Substitutions in a nanobody directed at a putative VirB7 lipoprotein

The target is a putative type IV secretion system lipoprotein, VirB7, from the Bacteroidota/Chlorobiota group.

Target sequence: MKRIIPAIFLMLLLTGCSRDLKAVYSNENGSPVKQGGAKPFTFEVYSELEIVKIRTYHWNDGKGSPAGDIILVGADGKERRRWNAEAKTGRNGVASAIWEAETGIILKPGRYSVKTSDDRTWSYNEASLGAGFTSIYTQK

Starting nanobody, 115 residues: QVQLVESGGALVQPGGSLRLSCAASGFTVRLQDMRWYRQAPGKEREWVAGMTGLDGYTSYEDSVKGRFTISRDDARNTVYLQMNSLKPEDTAVYYCNVRVGELYWGQGTQVTVSS

Structure prediction before any mutation:
Amino acid sequence: MKRIIPAIFLMLLLTGCSRDLKAVYSNENGSPVKQGGAKPFTFEVYSELEIVKIRTYHWNDGKGSPAGDIILVGADGKERRRWNAEAKTGRNGVASAIWEAETGIILKPGRYSVKTSDDRTWSYNEASLGAGFTSIYTQK
Amino acid sequence: QVQLVESGGALVQPGGSLRLSCAASGFTVRLQDMRWYRQAPGKEREWVAGMTGLDGYTSYEDSVKGRFTISRDDARNTVYLQMNSLKPEDTAVYYCNVRVGELYWGQGTQVTVSS
């Protein structure tokens, strides 16, 4: 929800609405994580879908990772979009353990993959089948 | 409508083998990451094995590596869990799952390994 408040008529900012987000794709789990070679996260879109946020997890042995890019790739291997991610503090206060992109795009049916600019710090484990921990959200 | 139905659970002696099936409908198994979980009485559900969609990369929880094998049959839209050298600690309800937008679980199939 975007608002533009002209300075000449309004002095008050609206309180921001907390968006209810739904994770429509996620491979995160509670098992211990590894780093050093996460695979892309692949998912299938069955009908036209707006995605509003992509999150990747970069615990990196408790060191976090300075945010880089989150990249969406189509089935043909071509980059569709690239975002400069914003770093967020992760669980237990680890700075820059979470990368987030505000995506605001509509996906047509098809197969897609998420990549990051730093697969070495991108968390994964056996239960994620080697794919980097990724959550993709839509508006509820 | 996504649906998963597990079968093949039985009572077996230690050292025995079973093959579990997870029959799927409402999506194409080959295109999705498919996973097996298990839950023993009074314990949390734990991941056991998984297979990626397309390239078929398989991964296993440490305690089942070398004993369990996940596979799929594209023509039957079915995932299997071959369980060999079964131990009493493998006693659990076994579930398959998939995420197709939302996360879906089957109803489970009981495996009992009794000495």

Both chains are numbered sequentially, without an antibody numbering scheme. The site on the target includes a strand from K22 to S26, the nearby E44, Y46, L49 and R111, the loop residue K39, and a short helix at E126 to S128 followed by L129 and G130. All structures and binding changes here are computed from modelled interfaces, and none is measured. Each variant is built on the working design, the best so far, and compared with it.

The first variant is Y57D, in CDR2 of the nanobody, where the tyrosine rests against target L129. It is predicted to weaken binding. The complex has no reliable placement, so new contacts cannot be read, but aspartate is plausibly a poor neighbour for leucine. Y57 stays.

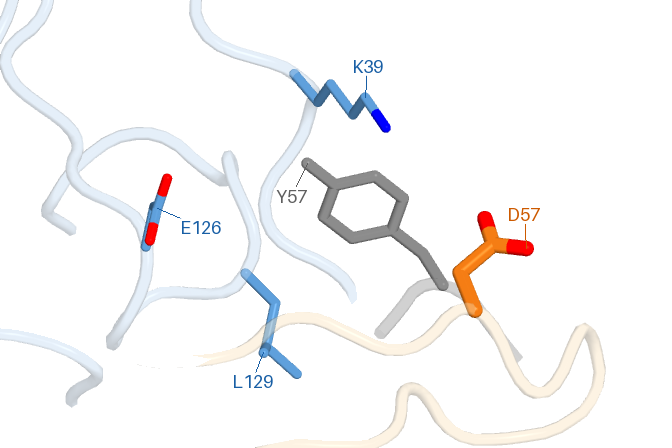
Y57D near target K39, E126 and L129, with the old side chain gray, the new one orange and target residues blue. Dashes in these pictures mark polar contacts in a single prediction; the text goes by what most predictions agree on, which may be fewer bonds.

Next, L54P and Y57W alter two CDR2 residues that contact target R111 and L129, respectively. The pair is predicted to bind more weakly and is dropped. Its binding geometry is uncertain. Proline may constrain the loop, or tryptophan may be too bulky.

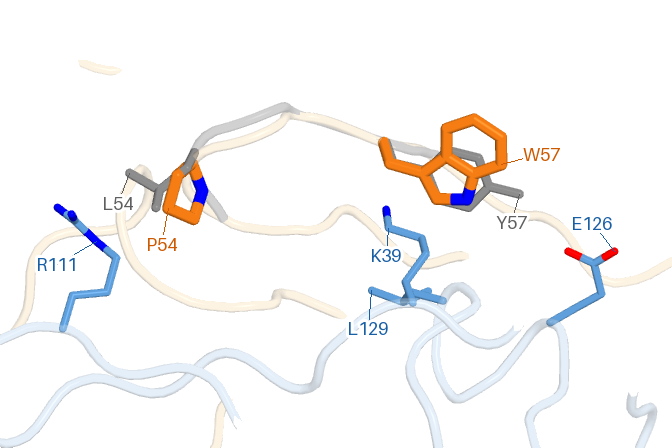
L54P and Y57W laid onto the earlier pose, with target K39, R111, E126 and L129.

S59Y replaces a CDR2 serine that touches target L129 and hydrogen bonds to both the side chain and backbone of E126. Predicted binding weakens, and the serine remains. With no dependable model of this complex, the cause is unresolved.

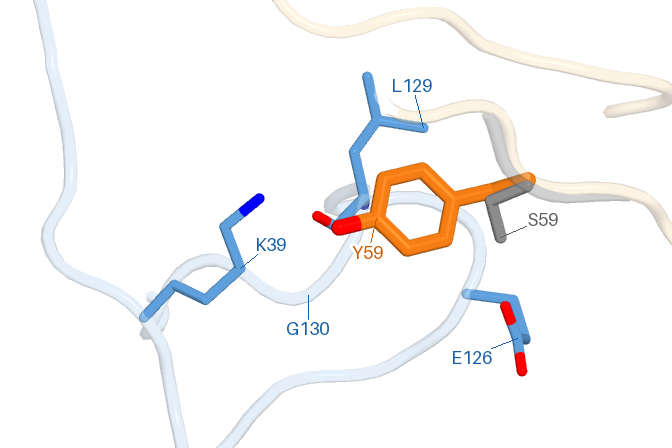
S59Y laid onto the earlier pose, with target K39, E126, L129 and G130.

D55A removes a CDR2 carboxylate that has no persistent target contact. The variant is predicted to bind more weakly and is set aside. It does not dock convincingly, and the known contacts offer no explanation.

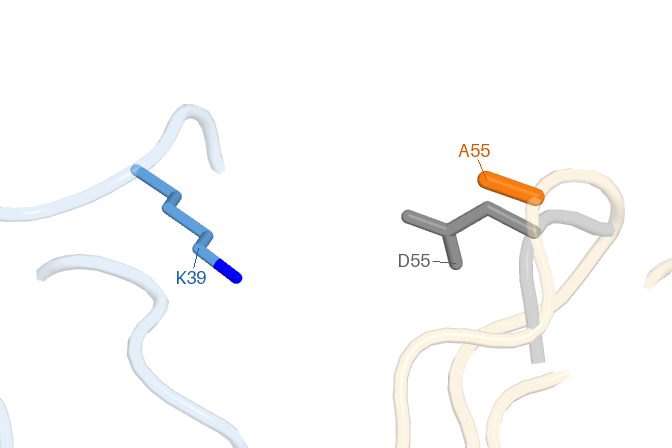
D55A beside target K39.

In CDR3, R99Q changes an arginine that lies against target Y25 and S26 and hydrogen bonds to the S26 backbone. This is predicted to strengthen binding. Glutamine keeps the Y25 contact and bonds to the backbones of both V24 and S26. Its amide can donate and accept hydrogen bonds, which probably suits the exposed backbone of a strand. Q99 enters the working design.

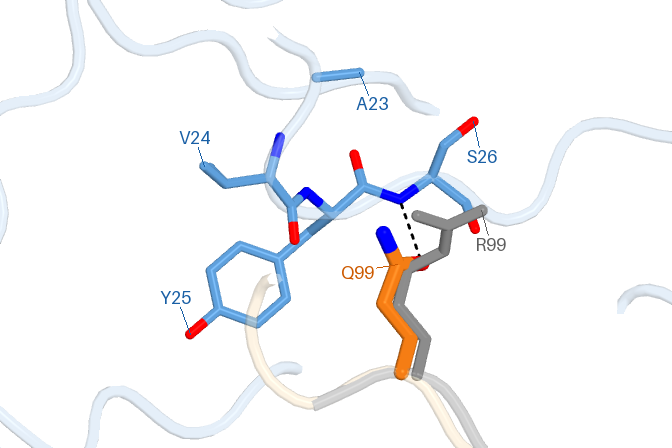
R99Q along target A23, V24, Y25 and S26.

T28M in CDR1 comes together with G101W in CDR3. The threonine only grazes target Y46, and the glycine skims A23, V24 and Y25. The variant is predicted to bind far more weakly and is discarded. No trustworthy arrangement emerges. The large indole might crowd the strand, but its effect cannot be separated from that of methionine.

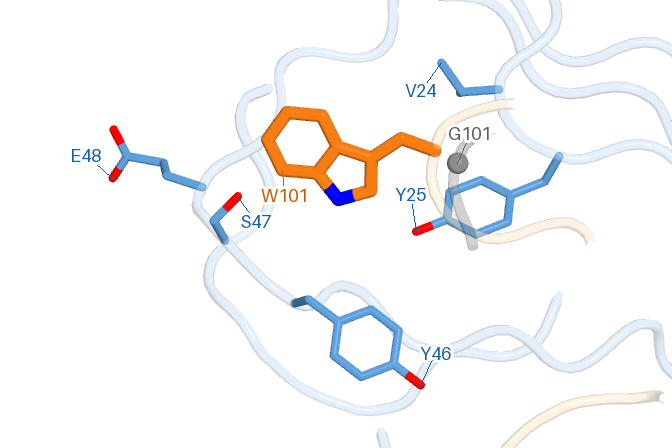
G101W with target V24, Y25, Y46, S47 and E48.

G101V changes the same lightly contacting glycine on its own. It is predicted to weaken binding, so glycine stays. Valine does gain a contact with target V24, but branching right next to the backbone may cost the loop more than this contact repays.

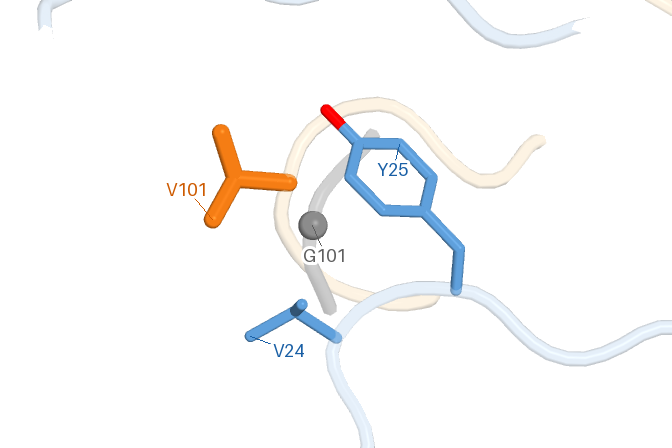
G101V beside target V24 and Y25.

L54F exchanges the CDR2 leucine lying against target R111 for an aromatic residue. Predicted binding is about the same. Phenylalanine meets the same arginine, suggesting that either hydrophobic side chain serves. The working design keeps leucine.

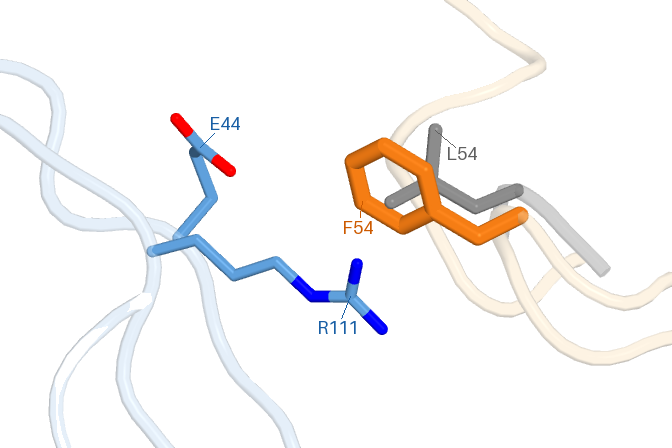
L54F with target E44 and R111.

The next variant combines Q32E with S59Y. In CDR1, Q32 touches and hydrogen bonds to target Y46, while S59 bonds to E126 and touches L129. The pair is predicted to bind more tightly and becomes the working design. E32 preserves both Y46 interactions. Y59 spreads over E126, L129 and G130 and hydrogen bonds to K39 and the L129 backbone, while nanobody Y57 loses its L129 contact. The broader coverage may help, as may a charged acceptor for the Y46 hydroxyl. However, S59Y alone was unfavorable in the starting design, so its value may depend on E32 or Q99, and neither new substitution can take sole credit.

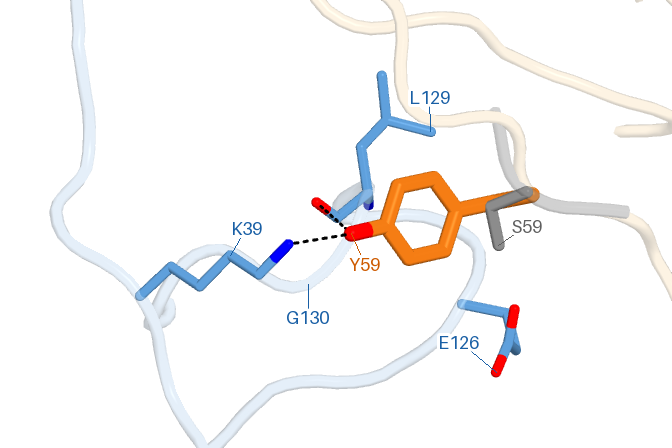
S59Y with target K39, E126, L129 and G130.

Y59S and Q99E follow, removing the tyrosine that spans target K39, E126, L129 and G130 and the glutamine that touches Y25 and bonds to the V24 backbone. Together they are predicted to weaken binding and are not retained. Serine recovers its E126 bonds, nanobody Y57 again meets L129, and nanobody K65 forms a salt bridge with E126, but framework W47 loses L129. E99 keeps Y25 and bonds to the backbone of S26 instead of V24. The missing ring, the missing amide donor, or both could be responsible.

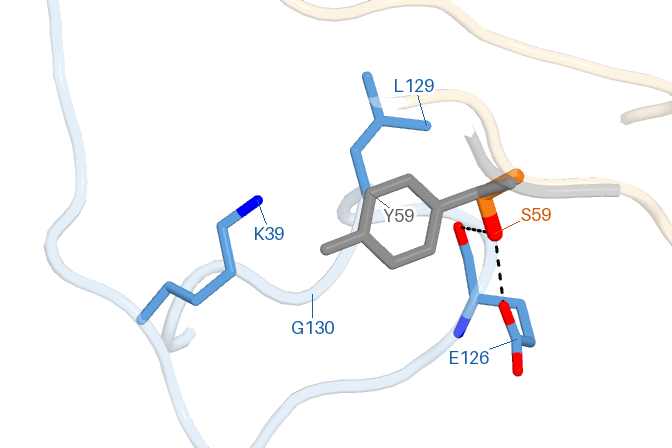
Y59S with target K39, E126, L129 and G130.

E102D shortens the CDR3 residue that forms a salt bridge with target K22. Predicted binding is essentially unchanged. Aspartate makes the same bridge, so the flexible lysine apparently accommodates either length. E102 stays.

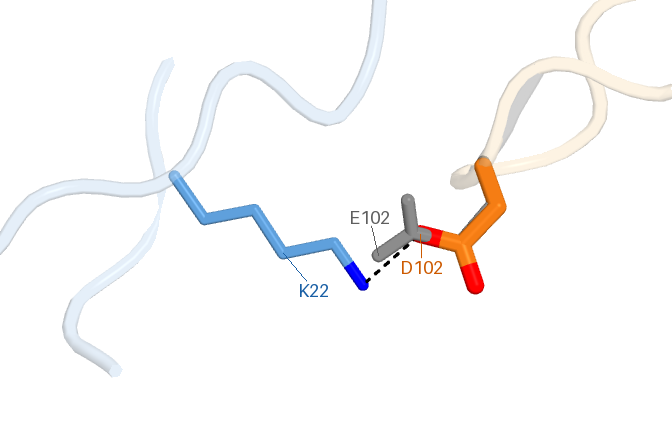
E102D and target K22, with the old binder laid onto the new pose.

R35V replaces a CDR1 arginine that hydrogen bonds to the backbone of target A127 and lies against L129. It is predicted to weaken binding greatly, and R35 is kept. Valine hardly reaches L129 and has no side-chain donor for A127. New contacts from Q99 to target S26 and from E102 to K22 do not compensate. Arginine's reach and polar tip both seem valuable here.

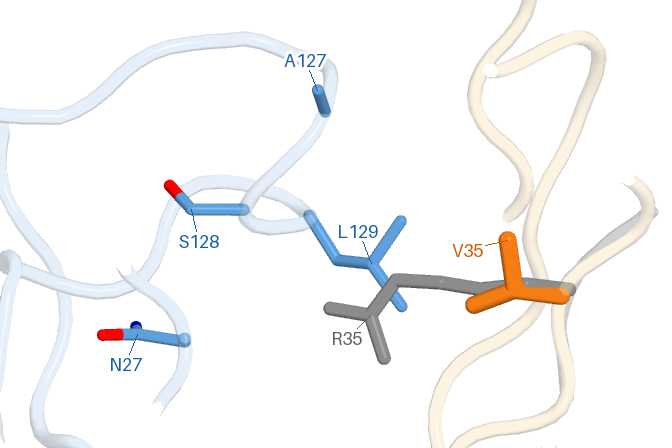
R35V with target N27, A127, S128 and L129.

T52S takes a methyl group from a CDR2 residue in contact with target L129. The variant is predicted to bind about equally well, and threonine remains. Serine only brushes L129 and nanobody L54 loses R111, while D55 gains a salt bridge with target K39. These changes may roughly cancel.

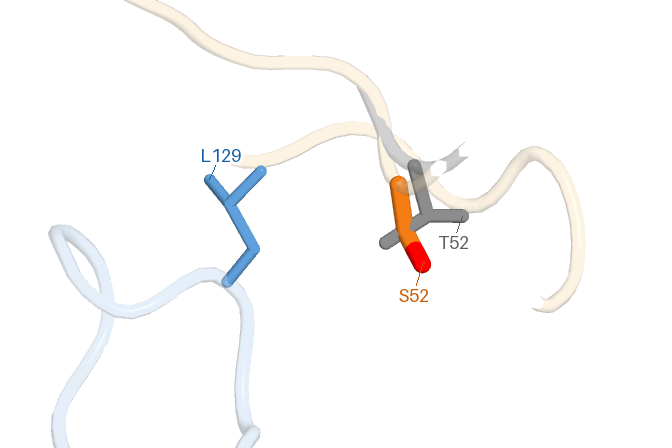
T52S beside target L129.

F27D puts a charge in place of a CDR1 phenylalanine that has only marginal contact with target Y46. Predicted binding is much weaker, so F27 stays. Aspartate makes no lasting target contact, and losses appear elsewhere: E32 no longer sits against Y46, W47 leaves L129, and Q99 loses its bond to V24. Phenylalanine at this position commonly supports the CDR1 fold, so the effect is probably indirect.

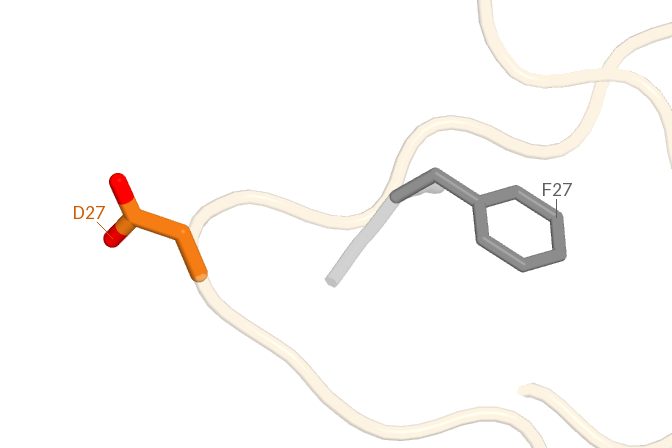
F27D with the old binder laid onto the new pose and no target residue close enough to draw.

G50E and Y59K both alter CDR2, where the glycine lightly touches target L129 and the tyrosine covers E126, L129 and G130 and bonds to K39. The pair is predicted to bind far more weakly and is dropped. The complex cannot be placed with confidence. Glutamate may crowd L129 and lysine may repel K39, but neither effect is isolated.

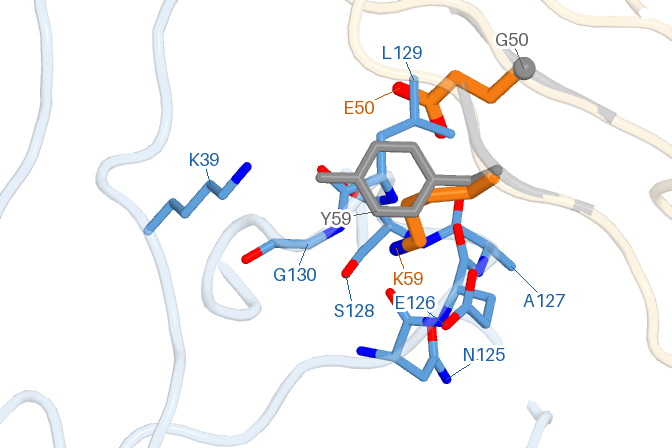
G50E and Y59K laid onto the earlier pose, with target K39 and N125 through G130.

Y59S is then paired with E102R, changing that same tyrosine and the glutamate bridged to target K22. This is predicted to weaken binding, and the working design stands. Serine bonds to E126 and touches L129, W47 again loses L129, and Q99 gains contact with S26. R102 merely skirts K22 and V24. Replacing a salt bridge with like charges is a plausible cost, alongside the loss of the ring.

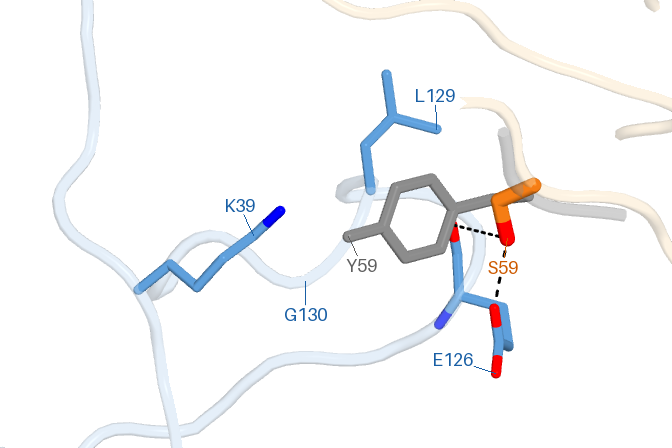
Y59S with target K39, E126, L129 and G130.

E32I and Q99L make two polar residues hydrophobic. E32 touches and hydrogen bonds to target Y46, and Q99 touches Y25 and bonds to the V24 backbone. The variant is predicted to bind much more weakly and is not carried forward. I32 contacts E44 instead of Y46, L99 keeps only Y25, and the salt bridge from E102 to K22 disappears. Hydrophobic contact seems unable to replace the hydrogen bonds at one or both positions.

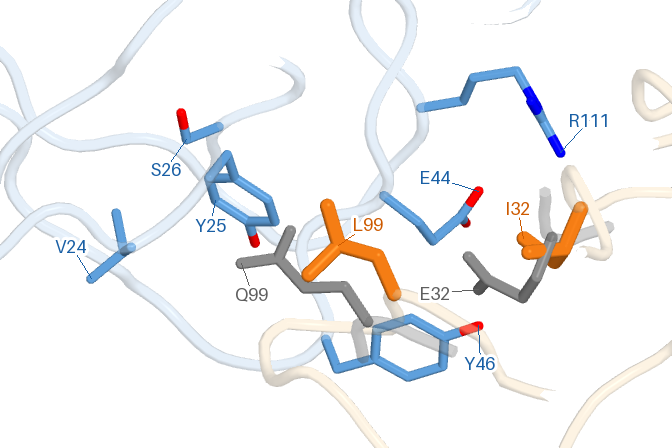
E32I and Q99L with target V24, Y25, S26, E44, Y46 and R111.

G101L changes the CDR3 glycine, which at this stage faintly contacts target V24 and Y25. It is predicted to strengthen binding greatly and is adopted. Leucine nestles against V24, Y25 and L49, and Q99 gains side contact with V24. Leucine branches farther from the backbone than valine and is smaller than tryptophan, so it probably has the shape to fill this hydrophobic patch, although those two were tried in an earlier working design.

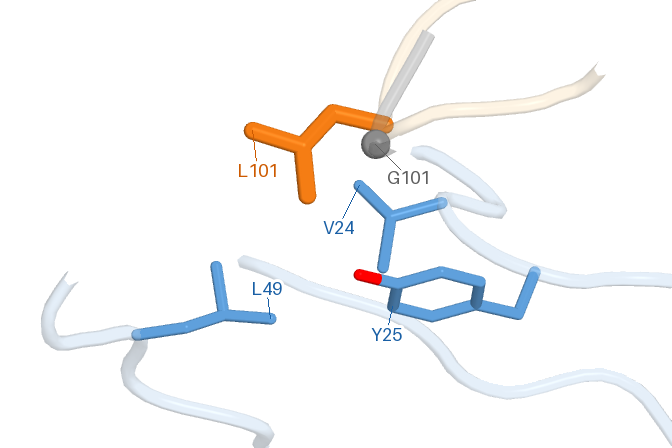
G101L with target V24, Y25 and L49.

The best design overall carries Q32E, S59Y, R99Q and G101L. It has a confidently modelled interface and is predicted to bind far more tightly than the start.

Final sequence: QVQLVESGGALVQPGGSLRLSCAASGFTVRLEDMRWYRQAPGKEREWVAGMTGLDGYTYYEDSVKGRFTISRDDARNTVYLQMNSLKPEDTAVYYCNVQVLELYWGQGTQVTVSS

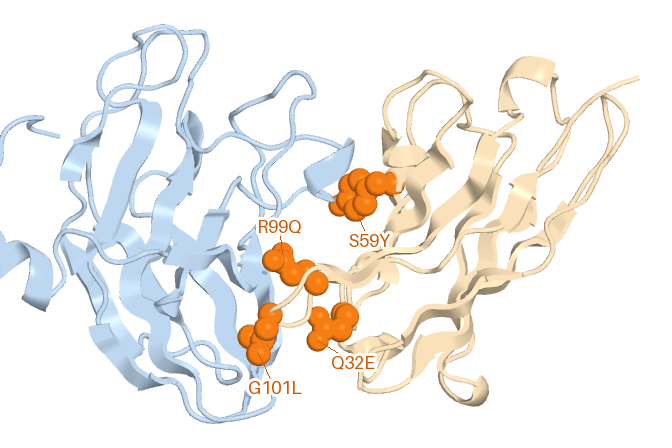
The final complex, with the target pale blue, the nanobody pale orange and side chains that differ from the start as orange spheres.

Against this target, the predictions favor a CDR3 that combines three kinds of side chain: glutamine at 99 to hydrogen bond with the target backbone at A23, V24 and S26, leucine at 101 to cover V24, Y25 and L49, and an acid of either length at 102 for K22. Target Y46 is met by nanobody V100 and a hydrogen-bonding residue at 32. Around target L129, the predictions favor arginine at 35 reaching the A127 backbone and, in the company of E32 and Q99, tyrosine at 59, with D33, W47 and T52 completing the contact. Position 54 tolerates leucine or phenylalanine against R111, and 52 tolerates serine.

The single substitutions to avoid, by these predictions, are valine at 35 or 101, aspartate at 27 or 57, and alanine at 55, even though F27 and D55 make little direct contact. Hydrophobic residues at both 32 and 99, new charges at 50 and 59, and arginine at 102 also appear unfavorable, with that evidence coming only from paired substitutions.